A site rich in lysine poses a mixed chemical problem: each lysine offers a charged tip, a long hydrocarbon stem and a polar backbone, and a binder may engage any of them. On this target, a four-helix bundle protein from Archaea, the lysines lay among glutamines and hydrophobic side chains, spread over helices, loops and both ends of the chain.

Target sequence: MQDFKKLKVWQESRELVKEIYKITEKFPMNEQYGITSQMRRAVTSISANIAEGCGKATQKEFRRFLVIANGSNKEVENFLIISNDLGYVNGVQLGEISQRYEKIGKMLTSLIKKLR

Starting minibinder, 69 residues: SKEAAKRRVVALLKADDGDDASVFLFSPERRELRAAYGGNMDAMLRALLADPEAPESKKQMLRDIFVVN

The predicted pose of the binder on its target:
Amino acid sequence: MQDFKKLKVWQESRELVKEIYKITEKFPMNEQYGITSQMRRAVTSISANIAEGCGKATQKEFRRFLVIANGSNKEVENFLIISNDLGYVNGVQLGEISQRYEKIGKMLTSLIKKLR
Amino acid sequence: SKEAAKRRVVALLKADDGDDASVFLFSPERRELRAAYGGNMDAMLRALLADPEAPESKKQMLRDIFVVN
Repeated sequence: MQDFKKLKVWQESRELVKEIYKITEKFPMNEQYGITSQMRRAVTSISANIAEGCGKATQKEFRRFLVIANGSNKEVENFLIISNDLGYVNGVQLGEISQRYEKIGKMLTSLIKKLR
Repeated sequence: SKEAAKRRVVALLKADDGDDASVFLFSPERRELRAAYGGNMDAMLRALLADPEAPESKKQMLRDIFVVN
């Protein structure tokens, strides 16, 4: 078992959760069960799956949850691009947030590769 | 002892010819070293990062993975 609080990738995912919750506060109310809900579910799944993986006894189980977290990170990227297309997120906001999810993606891919 | 436990972890890191994080993350040697530091991950990681016998590539792997205070 691992302490997820000591993992850089978990700390980055924690910050992405804050950023997504903040930016979606300004989305139109008619999206509260649409893209707002979907983005918040996806971003919280990143940190949740990293943490759950840390509770596993084997490297294979740990890696499996990191793969799931990476999928959720891709979902966040998808929803942010769509939010920019719809005018809910401007180009500056997208550029700033993209640095975080790209960093998370690189960290997850690197760690997954190191776990075979 | 702390030093003996650390030497066993450093030996594992030296013996691994790749960047296989599972050797460090899931080894009994790592658990023993953490226990020798009373569960203090920061102290354990600082000691490993300061050890001149630990390969620099392995130290960088640990820095890339872990928050060290």

Every structure and binding effect described here was computed, and none was measured.

In the starting model, the binder's second helix met target Gln2, Lys114 and the stretch from Ala57 to Phe62. Its fourth helix reached target Lys6, while its fifth helix and tail ran along target Lys6 to Lys8. Each design was made from the parent sequence, meaning the best one so far, and edits were carried forward only if they improved on it. Residues belong to the binder unless marked as the target's.

## Design 1: positions 26, 42 and 61

The predicted effect of Phe26→Leu, Asp42→Leu and Met61→Asp was to weaken binding. The binder shifted, and residue 26 left target Ala57, Thr58 and Gln59 for Met1 and Leu115, staying against Phe62. The salt bridge from residue 42 to target Lys6 disappeared, and target Lys114 lost its contact with residue 61 and its backbone hydrogen bond with Ala21. New contacts from Val23 and Pro28 evidently did not compensate.

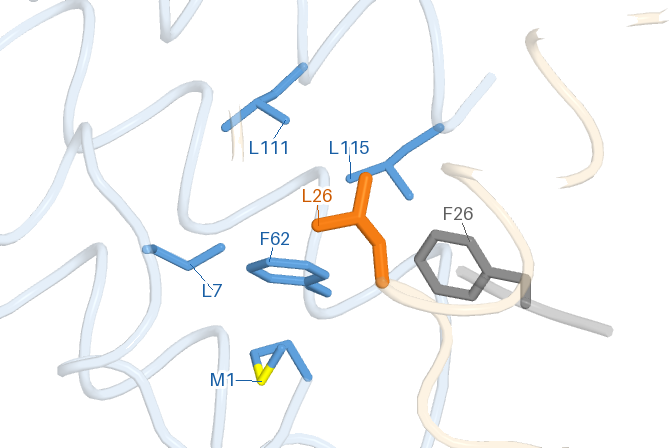
Phe26→Leu near target Met1, Phe62 and Leu115, with the old binder laid onto the new pose, the old side chain gray, the new one orange and target residues blue. Throughout, dashed lines are the polar contacts of just the one model drawn; some don't hold up in repeat predictions, and the text doesn't count them.

## Design 2: position 66

Modeling suggested that, upon Phe66→Leu, the binder lost much of its affinity. Phe66 had rested against target Lys6 and Leu7, and the variant could not be placed reliably. Leucine is also hydrophobic, so the ring's size or flat face probably mattered.

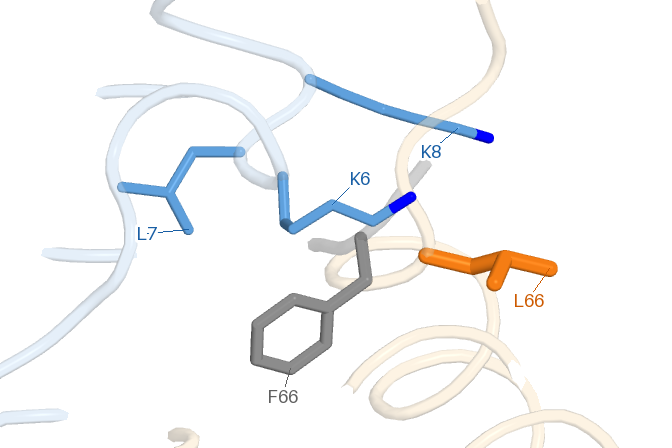
Phe66→Leu beside target Lys6, Leu7 and Lys8, with the variant laid onto the earlier design's pose.

## Design 3: position 42

For Asp42→Met, the prediction was that binding went down. Methionine still lay against target Lys6 but could not form aspartate's salt bridge, and a hydrogen bond from the Val67 backbone to that lysine was also lost. Nonpolar contact seemed a poor substitute for charge pairing here.

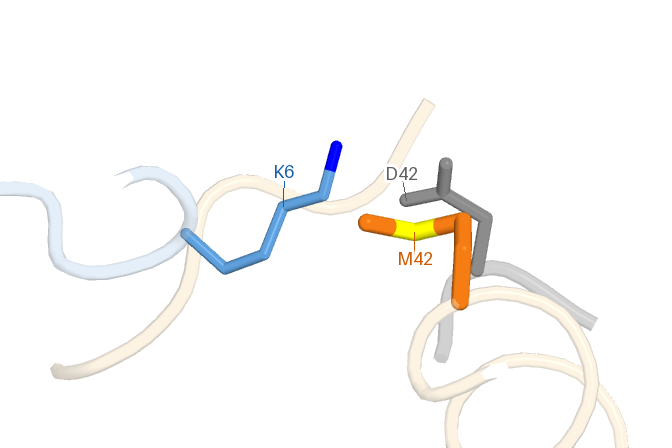
Asp42→Met beside target Lys6.

## Design 4: positions 19, 22 and 30

Following Asp19→Ser, Ser22→Leu and Arg30→Leu, predicted binding was essentially unaltered. Residue 22 traded its hydrogen bond to target Gln59 for contact with target Lys114 and Leu115, while residue 19 stayed peripheral. Residues 25 and 30 let go of target Gln2, and Phe66 reached target Met1. Gains and losses may have cancelled, and the parent sequence was kept.

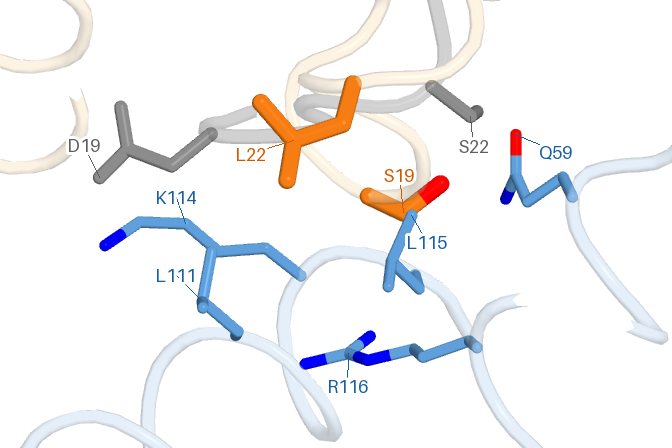
Ser22→Leu and Asp19→Ser with target Gln59, Lys114, Leu115 and Arg116.

## Design 5: position 21

What Ala21→Asp did to modelled binding was weaken it. Aspartate stayed against target Lys114 and formed a salt bridge with it, but the backbone-to-backbone hydrogen bond that alanine had made there was gone. The close main-chain fit was probably worth more than the added charge pair.

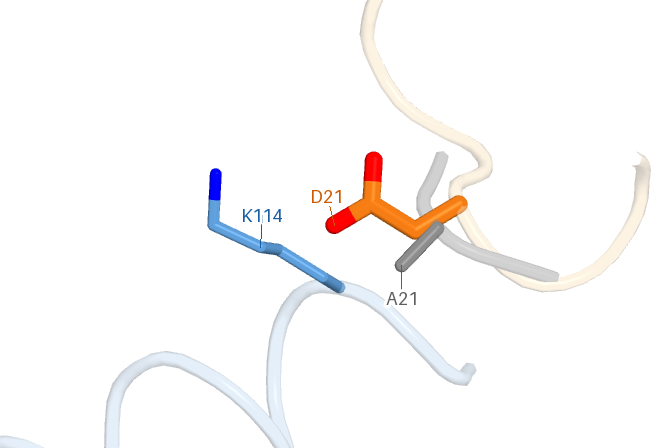
Ala21→Asp beside target Lys114.

## Design 6: positions 25, 26 and 69

With Leu25→Tyr, Phe26→Tyr and Asn69→Glu, the binder was predicted to lose affinity. Tyr26 preserved the ring's contacts and added a hydrogen bond to the backbone of target Thr58. Residue 25 moved from target Gln2 to Phe62, and residue 69 lost its faint contact with target Lys6. Releasing target Gln2 may have contributed, but the edits could not be judged separately.

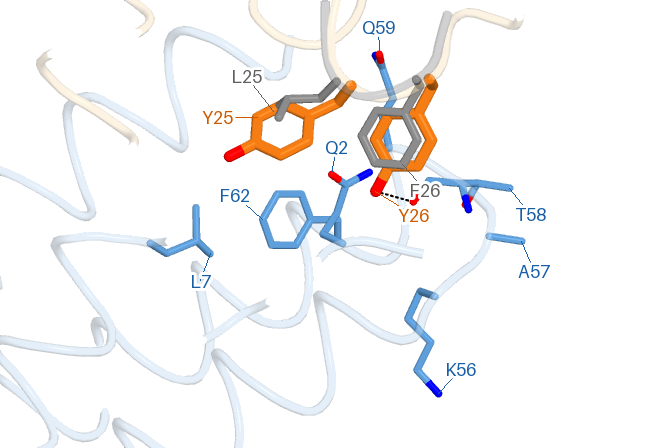
Phe26→Tyr and Leu25→Tyr with target Gln2, Ala57, Thr58, Gln59 and Phe62.

## Design 7: positions 26, 42 and 66

The computed call for Phe26→Ile, Asp42→Ile and Phe66→Tyr was that binding was sharply down. No dependable arrangement of the complex emerged. The edits removed the ring facing target Phe62 and the charge facing target Lys6, and added a hydroxyl to the ring beside target Leu7. Any of these could have contributed.

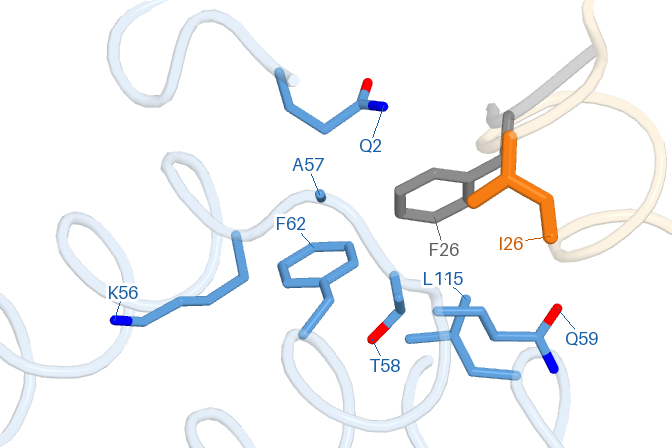
Phe26→Ile with target Ala57, Thr58, Gln59 and Phe62.

## Design 8: positions 26, 41 and 65

Following Phe26→Asn, Met41→Asp and Ile65→Met, predicted binding was greatly reduced. In the parent sequence, these residues had leaned on the target's Ala57 to Phe62 stretch, Lys6 and Leu111, respectively. The variant's placement was uncertain, but polar groups at 26 and 41 plausibly cost it hydrophobic contact in separate parts of the site.

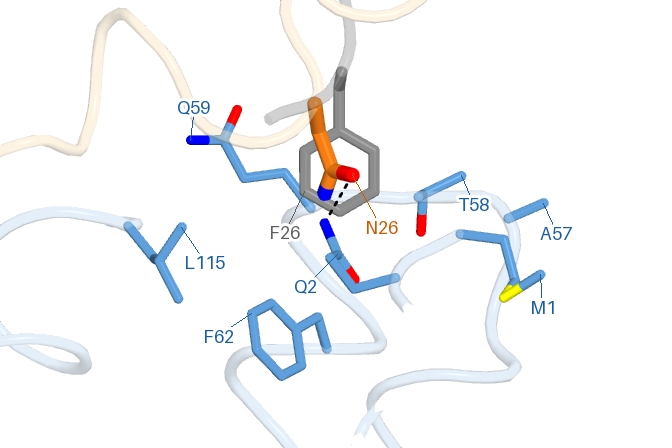
Phe26→Asn with target Ala57, Thr58, Gln59 and Phe62.

## Design 9: positions 21, 26 and 66

Together, Ala21→Gly, Phe26→Asn and Phe66→Tyr severely weakened modelled binding. Gly21 only grazed target Lys114, without the backbone hydrogen bond. Asn26 kept just a trace of contact with target Gln59, against which Ser22 no longer nestled. Tyr66 still met target Lys6 and Leu7, so the visible damage lay in the binder's second helix, although a cost from the tyrosine could not be excluded.

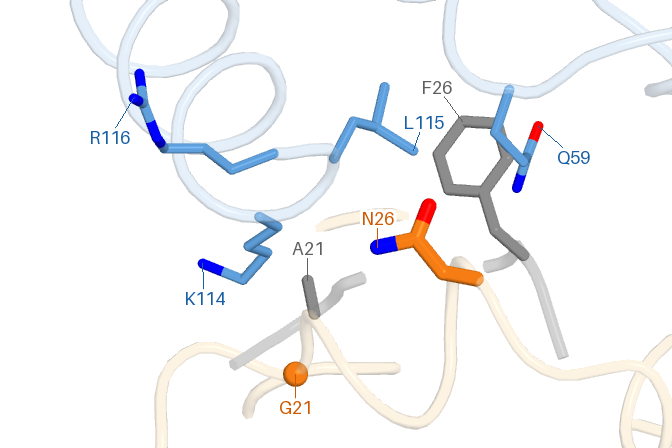
Phe26→Asn and Ala21→Gly near target Gln59 and Lys114, with the old binder laid onto the new pose.

## Design 10: position 22

Modeling suggested that, upon Ser22→Thr, the binder retained about the same affinity. Threonine touched target Gln59 without serine's hydrogen bond, and Arg30 lost its hydrogen bond to target Gln2. Neither bond appeared essential, perhaps because water can satisfy such groups equally well. The edit was not carried forward.

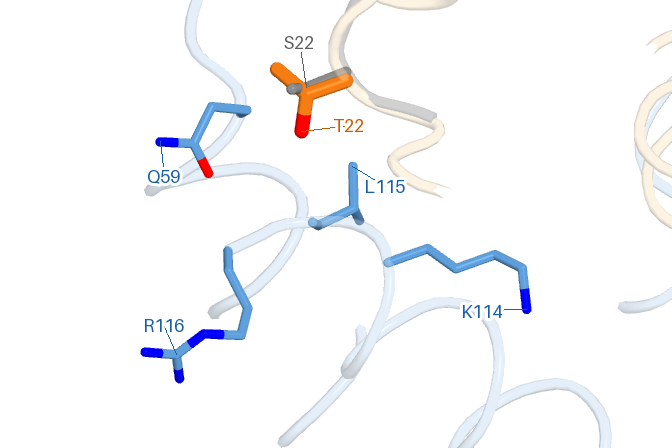
Ser22→Thr with target Gln59, Lys114, Leu115 and Arg116.

## Design 11: positions 26, 30 and 41

For Phe26→Asn, Arg30→Leu and Met41→Asp, predicted binding fell steeply. The model gave no trustworthy placement from which to read new contacts. Leu30 had been tolerated within design 4, so suspicion fell more on losing the ring beside target Phe62 and the methionine beside target Lys6, both changes shared with design 8.

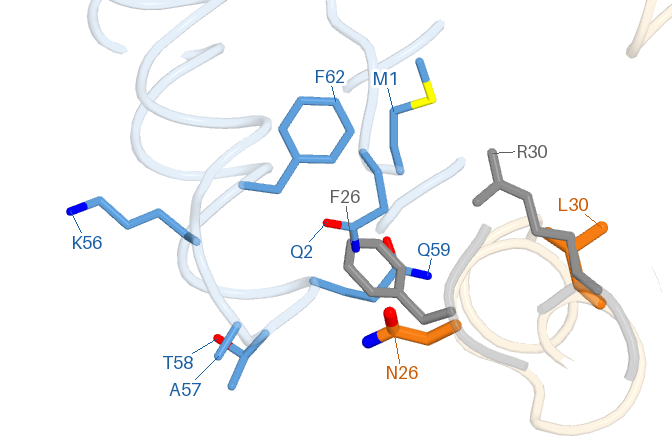
Phe26→Asn and Arg30→Leu with target Gln2, Ala57, Thr58, Gln59 and Phe62.

## Design 12: position 26

Following Phe26→Leu alone, computed binding was reduced. Leucine reached target Thr58 and Gln59 but no longer Ala57 or Phe62, and both Leu25 and Arg30 loosened their hold on target Gln2. A smaller, branched side chain apparently could not span the surface that the ring had covered.

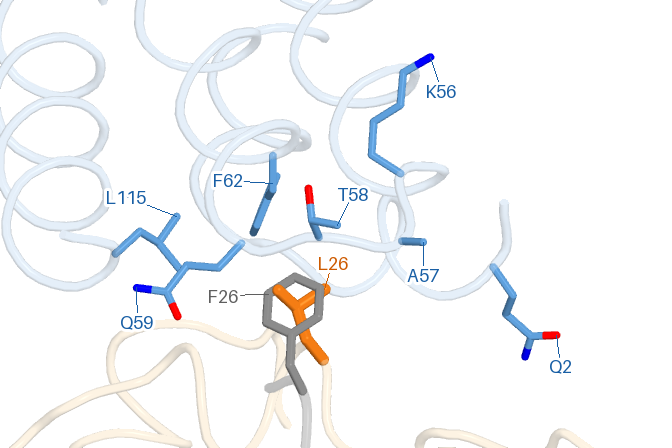
Phe26→Leu with target Ala57, Thr58, Gln59 and Phe62.

## Design 13: position 26

What Phe26→Glu did to predicted binding was weaken it drastically. Of the ring's former partners, glutamate kept only target Gln59, and Ser22 lost its hydrogen bond to that residue. The penalty exceeded leucine's, suggesting that this patch called for broad nonpolar cover despite the site's many positive charges.

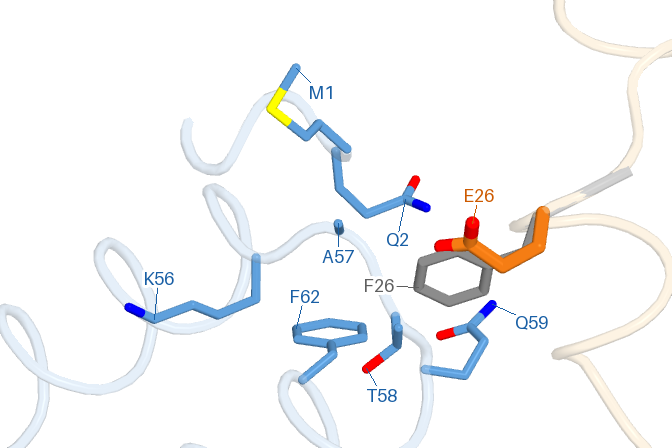
Phe26→Glu with target Lys56, Ala57, Thr58, Gln59 and Phe62.

## Design 14: positions 21, 22 and 64

With Ala21→Pro, Ser22→Asp and Asp64→Gly, the binder was predicted to lose a great deal of affinity. Its position on the target was unresolved. Ala21 had bonded to the backbone of target Lys114 and Ser22 to target Gln59, while Asp64 had only brushed target Lys8. Proline lacks an amide hydrogen and glycine tends to loosen helices, so a disturbed backbone was one possible cause.

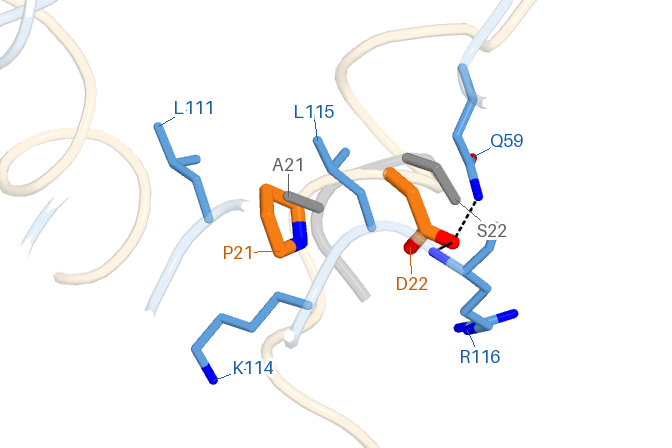
Ser22→Asp and Ala21→Pro with target Gln59, Lys114 and Leu115.

## Design 15: positions 25, 41 and 42

The computed call for Leu25→Arg, Met41→Leu and Asp42→Asn was a large drop in binding. Leu25 had engaged target Gln2, and Met41 and Asp42 had both held target Lys6. No convincing complex was found for the variant. Removing an acid and adding a base may have suited this positive surface badly, though shape changed too.

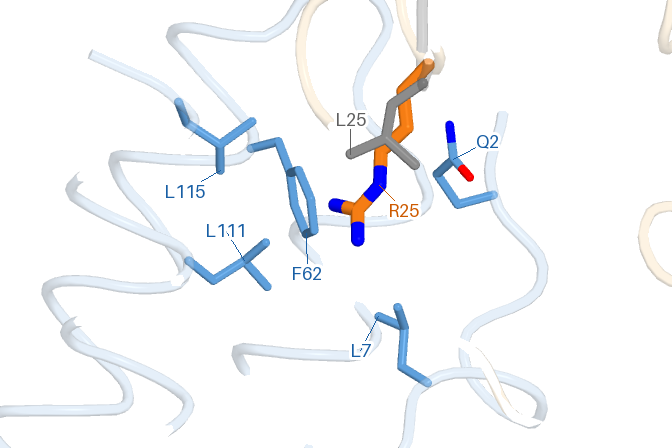
Leu25→Arg with target Gln2, Leu7, Phe62, Leu111 and Leu115.

## Design 16: position 65

Following Ile65→Gln, modelled binding was greatly reduced. Isoleucine had set its side chain against target Leu111 while its backbone paired with that of target Lys8. With glutamine, the binder could not be located with any certainty. Glutamine has the same backbone groups, so the likelier cause was a polar amide taking the place of a hydrophobic anchor.

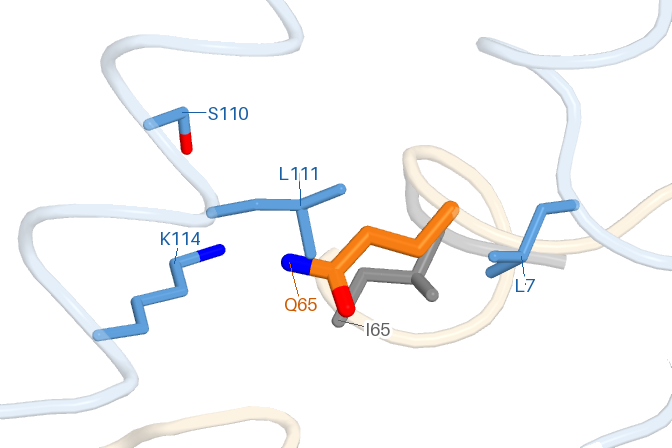
Ile65→Gln with target Leu7, Ser110, Leu111 and Lys114.

## Design 17: position 32

The predicted effect of Glu32→Arg was to strengthen binding. Neither side chain, on the binder's third helix, made lasting contact with the target, and the only gain was Asp19 settling against target Lys114. The contacts did not clearly explain the result, which may have been indirect. This design became the parent sequence.

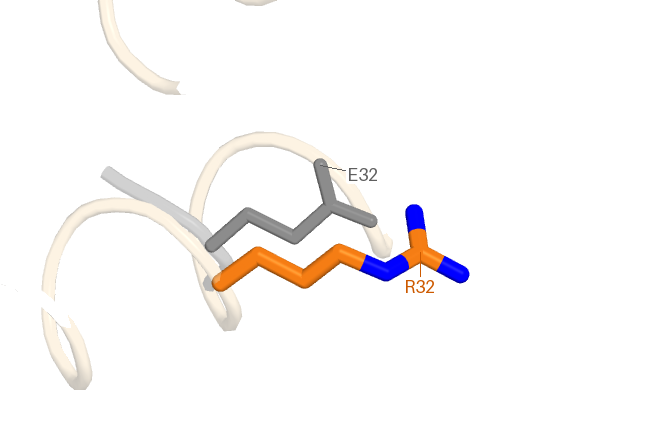
Glu32→Arg, with no target residue close enough to be drawn.

## Design 18: positions 25, 30 and 65

Modeling suggested that, upon Leu25→Arg, Arg30→Glu and Ile65→Val, the binder lost much of the new parent sequence's affinity. Val65 preserved the contacts with target Lys8 and Leu111, but residues 25 and 30 both left target Gln2, with Arg25 turning to target Gln59. Target Lys114 lost its Asp19 contact and Ala21 backbone bond, and Ser22 drew away from target Gln59. Although Phe24 picked up target Leu111 and Leu115, the second helix seemed less well seated.

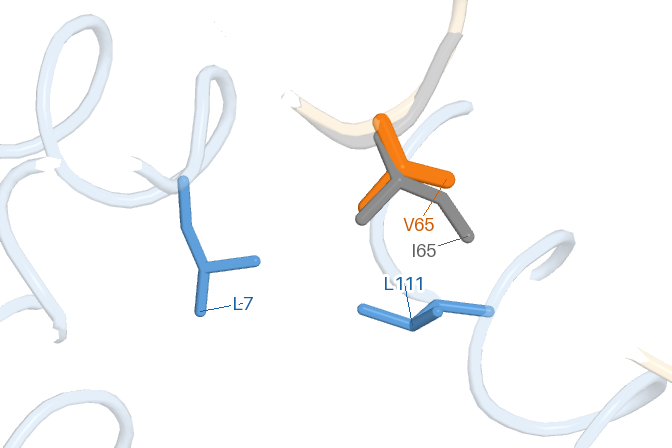
Ile65→Val with target Leu7 and Leu111.

## Design 19: positions 22, 23 and 30

For Ser22→Gly, Val23→Lys and Arg30→Tyr, the prediction was that binding went up. Residue 22 exchanged its contact with target Gln59 for a backbone-to-backbone hydrogen bond with target Lys114, perhaps because glycine allowed a closer approach. Lys23 skimmed target Gln59, where valine had made no regular contact. Tyr30 only grazed target Gln2, without arginine's hydrogen bond, while Arg34 gained a bond to the backbone of target Met1. No edit could be credited alone, and all were carried forward.

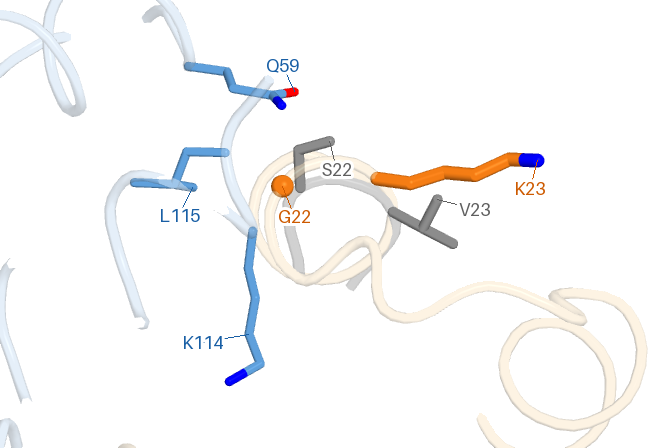
Ser22→Gly and Val23→Lys with target Gln59, Lys114 and Leu115.

## The final sequence and the target's preferences

Design 19 was the best overall. It carried Ser22→Gly, Val23→Lys, Arg30→Tyr and Glu32→Arg, and was predicted to bind far better than the starting minibinder, through a confidently modelled interface.

Final sequence: SKEAAKRRVVALLKADDGDDAGKFLFSPEYRRLRAAYGGNMDAMLRALLADPEAPESKKQMLRDIFVVN

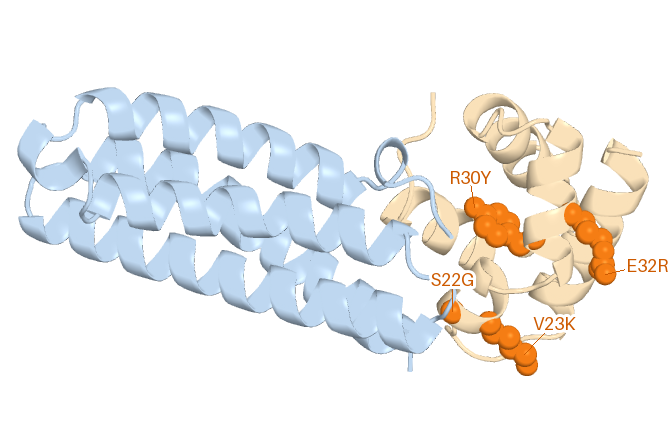
The whole final complex, with the target pale blue, the binder pale orange and the side chains that differ from the start as orange spheres.

The predictions favored hydrophobic anchors in separate parts of the site: Phe26 across target Ala57, Thr58, Gln59 and Phe62, Ile65 against target Leu111, and Phe66 against target Lys6 and Leu7. Single edits supported each of these, as well as the acidic Asp42 opposite target Lys6. Leu25 at target Gln2 and Met41 at target Lys6 also remained, though they were only ever edited alongside other positions.

Backbone pairing completed the modelled interface, with Ile65 and Val67 bonded to target Lys8 and Lys6, and the small Ala21 and Gly22 to target Lys114, which also formed a salt bridge with Asp19. Positions 22 and 30 accepted varied side chains, and arginine was preferred to glutamate at 32, away from the contact surface.

The predictions argued against leucine in place of either anchoring ring, against charged or amide side chains at 26, and against glutamine at 65. They also disfavored removing the acid at 42 or adding one at 21. On this lysine-rich target, they favored charge pairs only where the hydrophobic cover and backbone fit stayed intact.